Side-chain replacements in a minibinder against an MbeB family protein

A long, mostly helical site poses a mixed chemical problem: a binder has to cover its hydrophobic patches while accommodating the polar and charged groups between them. The target here, an MbeB family mobilization protein from Enterobacterales, presented such a surface, with leucines and phenylalanines interspersed among glutamines, serines and glutamates.

Target sequence: MNSLLTLAKDLEQKSKAQQQSTGEMLKAAFSEHEKSVRAELSESEKRISAAILDHDRKLSSAMSQRTKGMLRMVSQTWLTMRSIPFVRWLMAEDSFRSWSRMAALILFSLSLSSALTDF

The starting design was an 80-residue minibinder that laid its first helix along this site, with further contacts from its second.

Starting sequence: PSRSEIVAIKLLKVIMLQDEIDKLTKDALDKYNLLDNDGDKFSEKEKEKILKQIKDLIETIDSLSKEKNQTFSEIIKLLQ

All structures, and the direction of every change in binding, came from computation and were not checked by experiment. In each round a script made one replacement in the template, meaning the best design up to that point.

1. R3M ranked far worse than the starting design. In the binder's first helix, R3 had only grazed target S36, yet with methionine there the binder could not be placed reliably. The replacement removed a positive charge, but so slight a contact did not explain so large a loss.

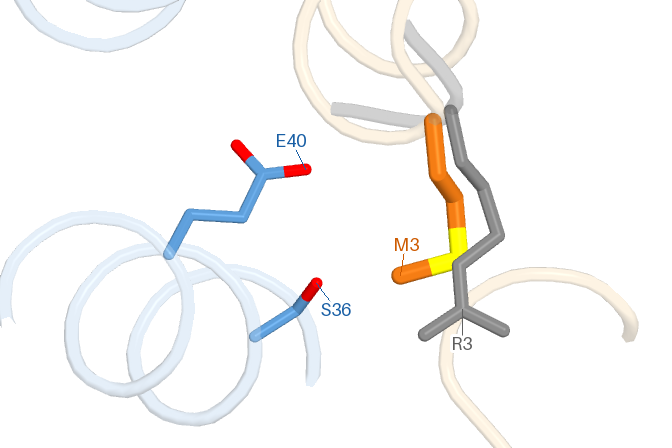
R3M laid onto the template's pose near target S36 and E40, with the old side chain gray, the new one orange and target residues blue. Each close-up shows one of several predicted models, with close polar atoms joined by dashes; the discussion ignores those that don't recur across predictions.

2. L11Q was expected to be a much weaker binder. The leucine, in the first helix, had rested against target H33 and I106, and the variant gave no dependable model of the complex. An amide in this spot probably gave up its water without finding good hydrogen-bonding partners in return.

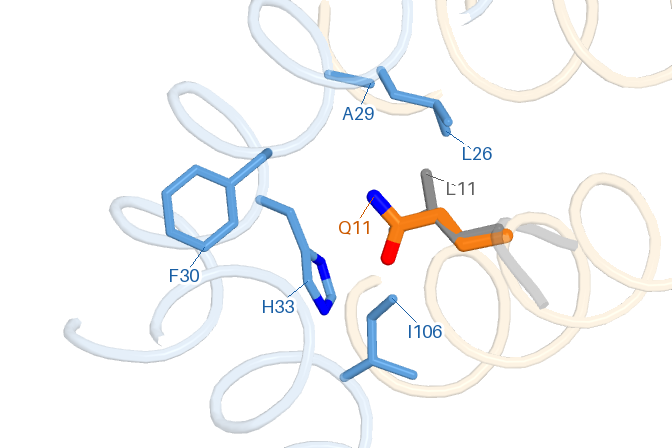
L11Q laid onto the template's pose, with target L26, A29, F30, H33 and I106.

3. Y32F left the ranking essentially unchanged and was not kept. Late in the first helix, phenylalanine covered target L4, L7 and A8 just as tyrosine had. The hydroxyl therefore seemed to add little on this nonpolar patch.

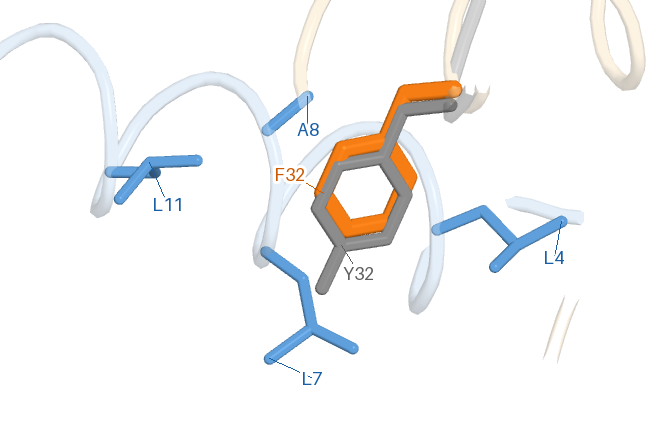
Y32F beside target L4, L7, A8 and L11.

4. S4N ranked better and became the template. Near the start of the first helix, serine had been hydrogen-bonded to target E40. Asparagine kept that bond, added bonds to the side chain and backbone of target S36, and fitted against target H33, S36 and V37. Its longer reach, with an amide that both donates and accepts hydrogen bonds, plausibly suited this polar stretch.

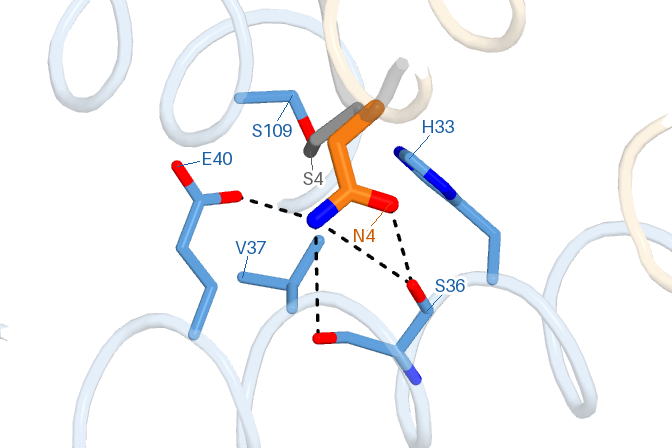
S4N with target H33, S36, V37, E40 and S109.

5. T25Q ranked worse than the new template. Threonine, in the first helix, had touched target L11, whereas glutamine hydrogen-bonded to target S15 and Q18 instead. Binder Q18 and I21 lost their contacts with target Q18, and binder L79 left target A29. The new bonds apparently did not repay the disturbance to the existing fit.

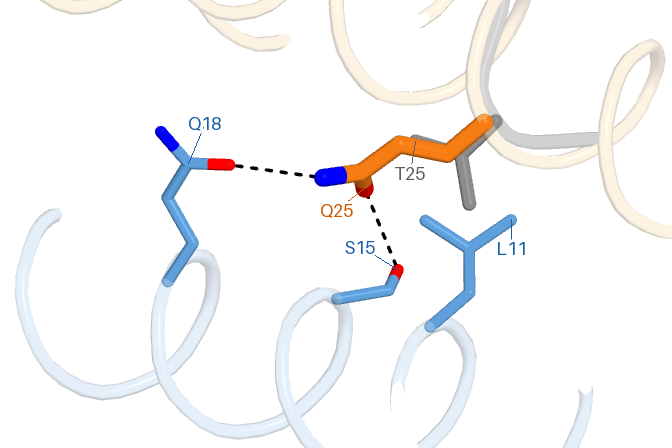
T25Q among target L11, S15 and Q18.

6. With K68N, the design ranked far worse. Lysine had reached from the second helix to hydrogen-bond with target T22, and the variant had no trustworthy bound arrangement. Asparagine, being uncharged and considerably shorter, may have been unable to bridge that gap.

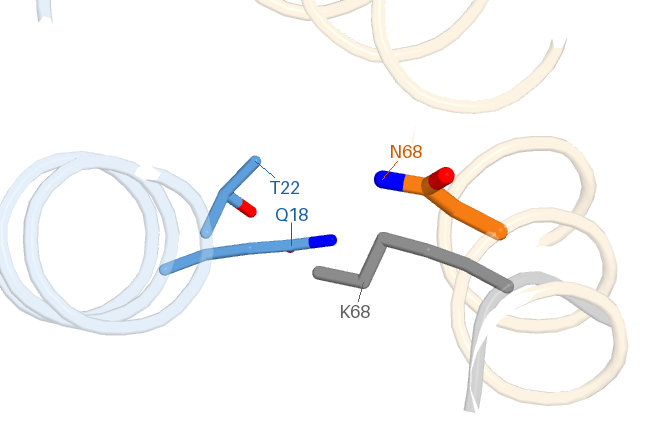
K68N near target Q18 and T22.

7. L51W was expected to give a far weaker binder. This second-helix leucine had made only glancing contact with target L4, and with tryptophan the binder's placement became uncertain. The old contact did not account for the result, although a bulky indole might have crowded the binder's own helices.

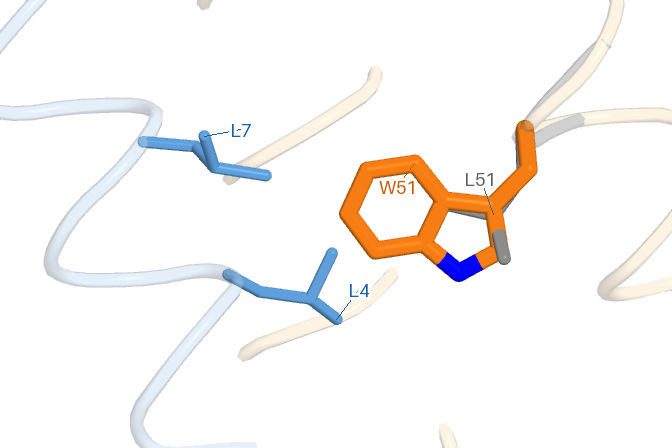
L51W laid onto the template's pose beside target L4 and L7.

8. T25L ranked much worse. Leucine lay against target S15 and gave up threonine's contact with target L11. Elsewhere, binder E5 lost its hydrogen bond to target S113, while binder Q18 lost both its bond to target Q18 and its packing against target F86. Such distant effects suggested that the larger side chain had shifted the seating of the first helix.

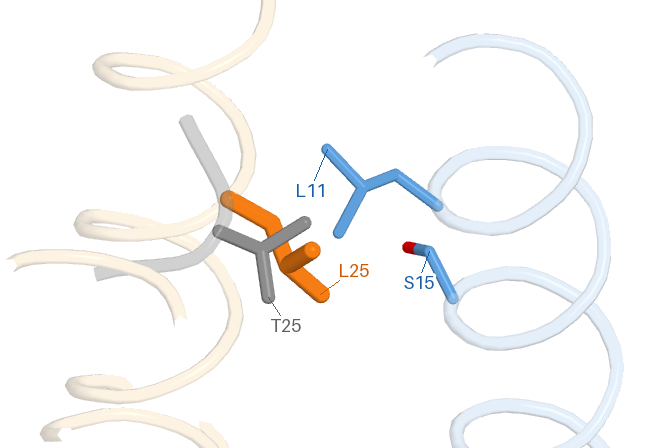
T25L with target L11 and S15.

9. V14I ranked about level with the template, so valine stayed. Both side chains met target L26 from the first helix. Binder K68 gained packing against target T22 and M25, while binder Q18 lost its bond to target Q18 and binder L79 left target A29. The extra carbon appeared to be accommodated through changes that roughly cancelled.

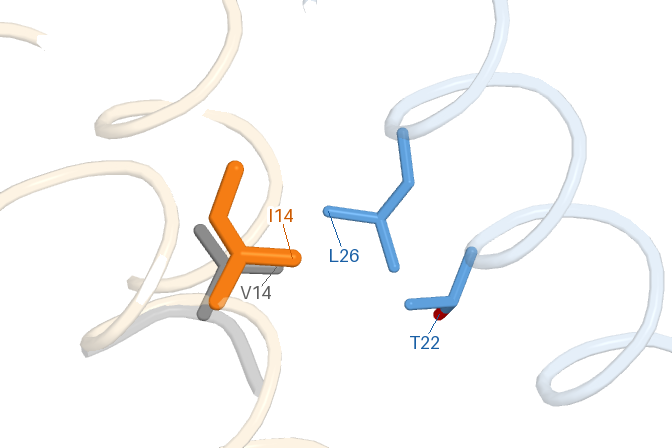
V14I next to target T22 and L26.

10. L29K was expected to be a weaker binder. The first-helix leucine had nestled among target A8, L11 and E12. Lysine exchanged that packing for a salt bridge to target E12, and binder Q18 and I21 lost their contacts with target Q18. An ion pair, which competes with water, was probably worth less here than a close nonpolar fit.

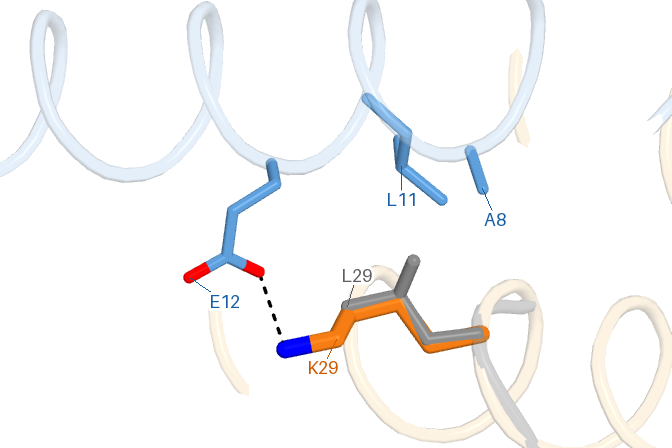
L29K among target A8, L11 and E12.

11. N33Y was expected to be a stronger binder, and the template became S4N+N33Y. Asparagine, late in the first helix, had made no lasting contact with the target. Tyrosine reached target L5 and A8 and hydrogen-bonded to target E12. The gain likely came from a ring able to cover nonpolar surface while offering a hydroxyl to the nearby carboxylate.

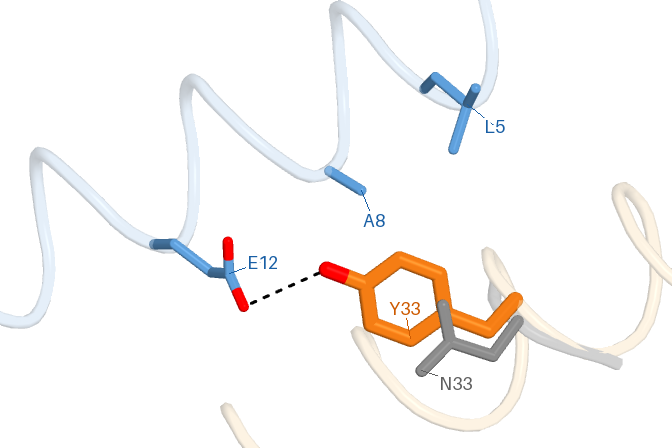
N33Y beside target L5, A8 and E12.

12. Y32I made no appreciable difference to the ranking and was set aside. In this template the tyrosine touched target L4, L7, A8 and L11. Isoleucine kept all but the last, and binder I58 came into contact with target L7. The patch seemed to accept a branched aliphatic group as readily as a ring.

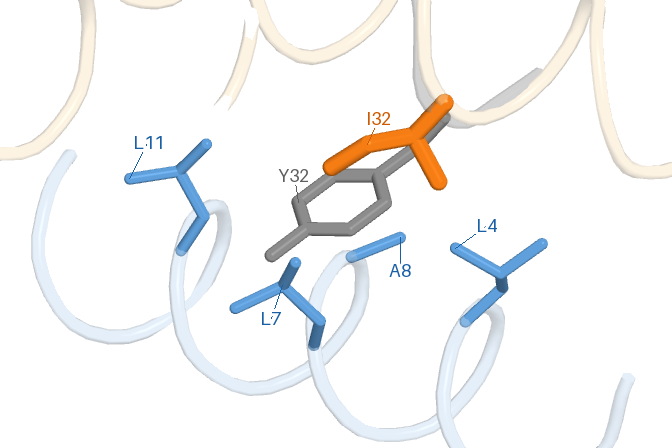
Y32I with target L4, L7, A8 and L11.

13. A8N ranked about the same, and alanine was retained. From the first helix, its methyl group had sat against target I106 and L110, whereas asparagine merely brushed target H33. That the packing could go without a clear penalty suggested that it contributed little.

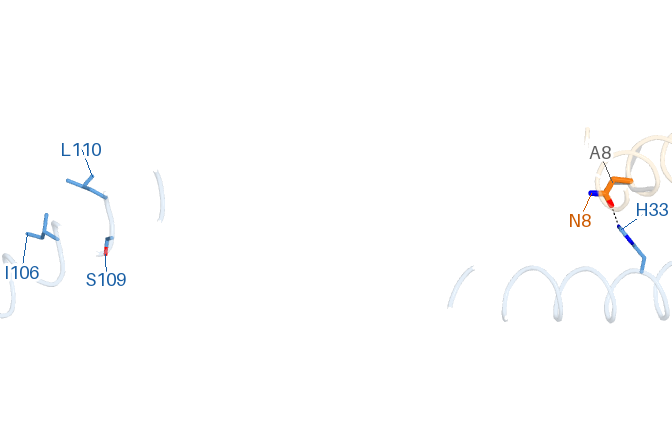
A8N near target H33, I106, S109 and L110.

14. L29D ranked far worse. Leucine had filled the space beside target A8, L11 and E12, and the aspartate variant could not be positioned with confidence. Like lysine, aspartate put a charge where nonpolar packing had been. It was also shorter and liable to be repelled by target E12, which may explain the larger penalty.

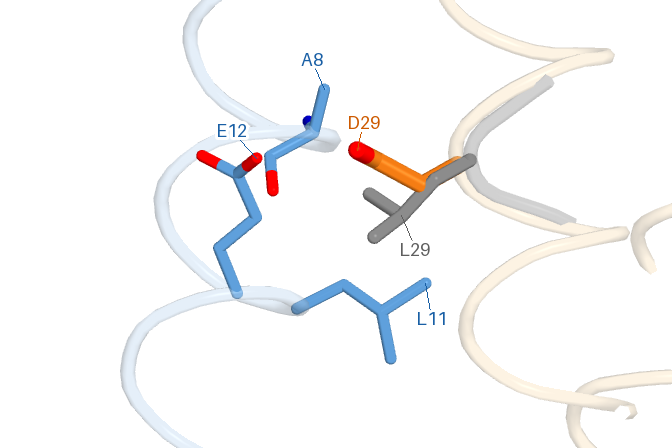
L29D laid onto the template's pose among target A8, L11 and E12.

15. I9V was expected to bind about as well as the template and was not adopted. Isoleucine, in the first helix, had leaned on target L110, which the shorter valine scarcely reached. As in round 13, loosening contact with this target leucine appeared to cost little.

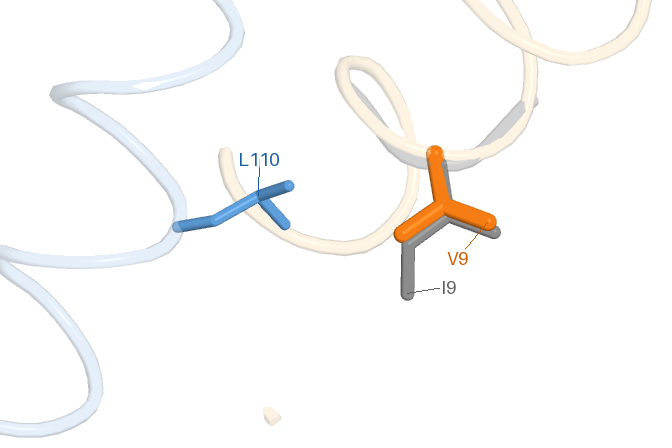
I9V beside target L110.

16. L29K, now made in the S4N+N33Y template, again ranked worse. This time lysine lay along target L11 and E12 without a salt bridge, and leucine's contact with target A8 was gone. The flexible hydrocarbon stem of lysine seemed an incomplete substitute for the branched side chain.

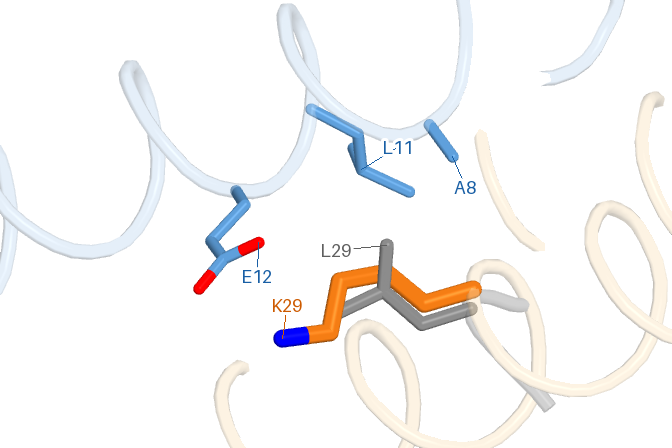
L29K with target A8, L11 and E12.

17. L79Q ranked better and was carried forward with S4N and N33Y. At the end of the second helix, leucine had rested on target A29, E32 and H33. Glutamine stayed against target E32 and hydrogen-bonded to the backbone of target A29, although binder N4 lost touch with target V37. An amide probably matched this rather polar edge better than a hydrocarbon did.

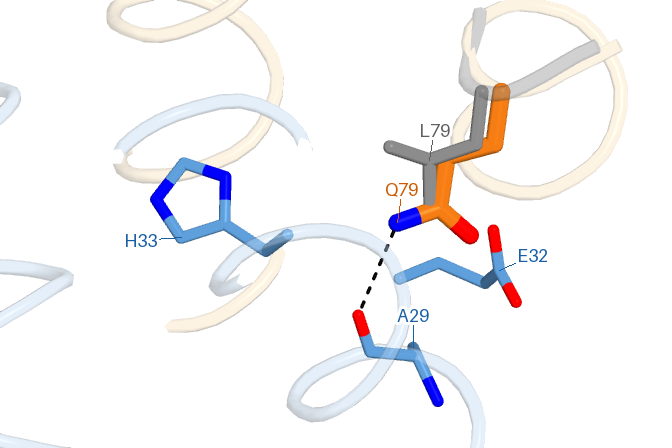
L79Q next to target A29, E32 and H33.

18. When Y32I was repeated in the updated template, the ranking held steady and tyrosine remained. Isoleucine again covered target L4, L7 and A8 but not L11. Binder I58 gained contact with target L7 while binder Y33 lost it with target L5, apparently an even trade.

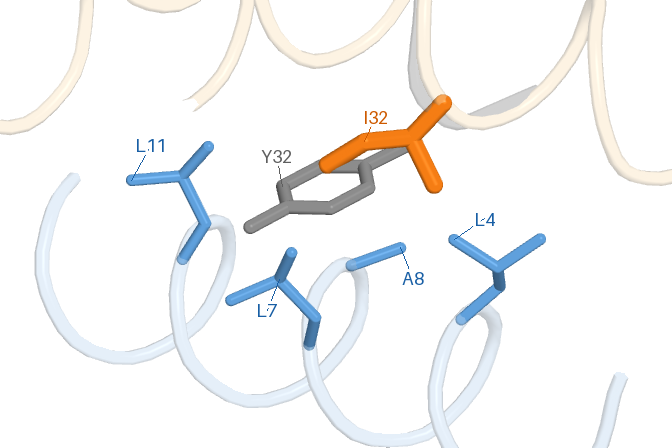
Y32I among target L4, L7, A8 and L11.

19. T25L, in that same template, was expected to be a weaker binder and was not kept. Leucine preserved threonine's contact with target L11 and also reached target S15, but binder Y33 and D36 both parted from target L5. The penalty was milder than in round 8, though once more a larger residue here seemed to unsettle packing elsewhere.

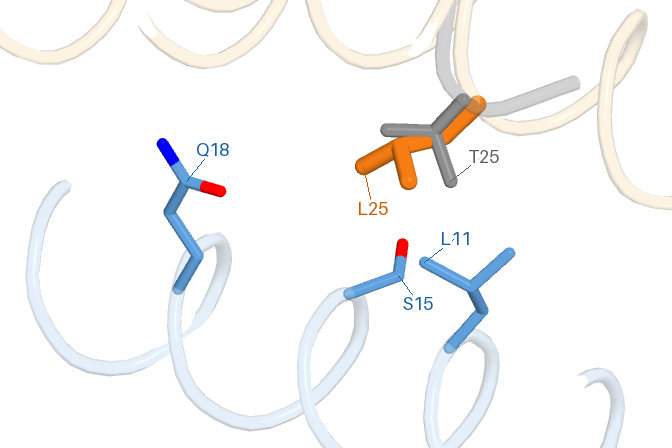
T25L beside target L11, S15 and Q18.

The best design overall was S4N+N33Y+L79Q. It ranked far better than the start, and its interface was predicted with confidence.

Final sequence: PSRNEIVAIKLLKVIMLQDEIDKLTKDALDKYYLLDNDGDKFSEKEKEKILKQIKDLIETIDSLSKEKNQTFSEIIKLQQ

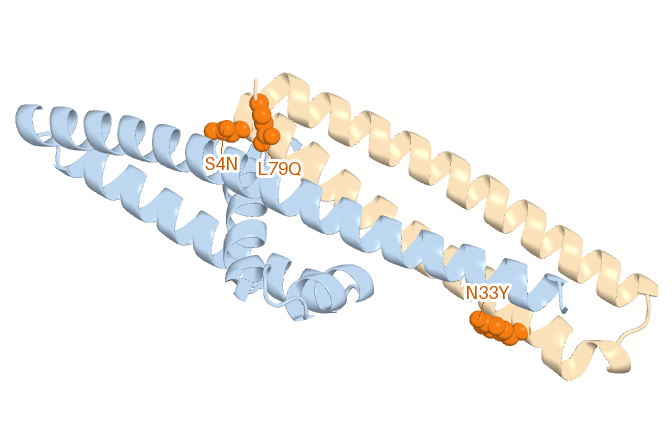
The whole final complex, with the target pale blue, the binder pale orange and the side chains changed by S4N+N33Y+L79Q as orange spheres.

Against this target, the predictions favored a hydrophobic face along the binder's first helix. Leucine was preferred at binder position 11, against target F30, H33 and I106, and at position 29, against target A8, L11 and E12. Binder position 32 accepted tyrosine, phenylalanine or isoleucine. Tyrosine was favored at position 33, where its packing on target L5 and A8 persisted in the final model although its hydrogen bond to target E12 did not. Binder L12, I15, M16 and F72 supplied further nonpolar contact but were never varied.

Around that face, the predictions favored polar groups long enough to reach a partner: binder N4 for target S36 and E40, binder K68 for target T22, and binder Q79 for the backbone of target A29. The replacements tried at binder positions 8, 9 and 14 mattered little. The predictions disfavored glutamine at binder position 11, either charge at 29, asparagine at 68, and enlarging T25 to glutamine or leucine, as well as R3M and L51W for reasons the contacts left unclear. A new hydrogen bond or salt bridge did not by itself improve predicted binding, and had to be weighed against the packing it displaced.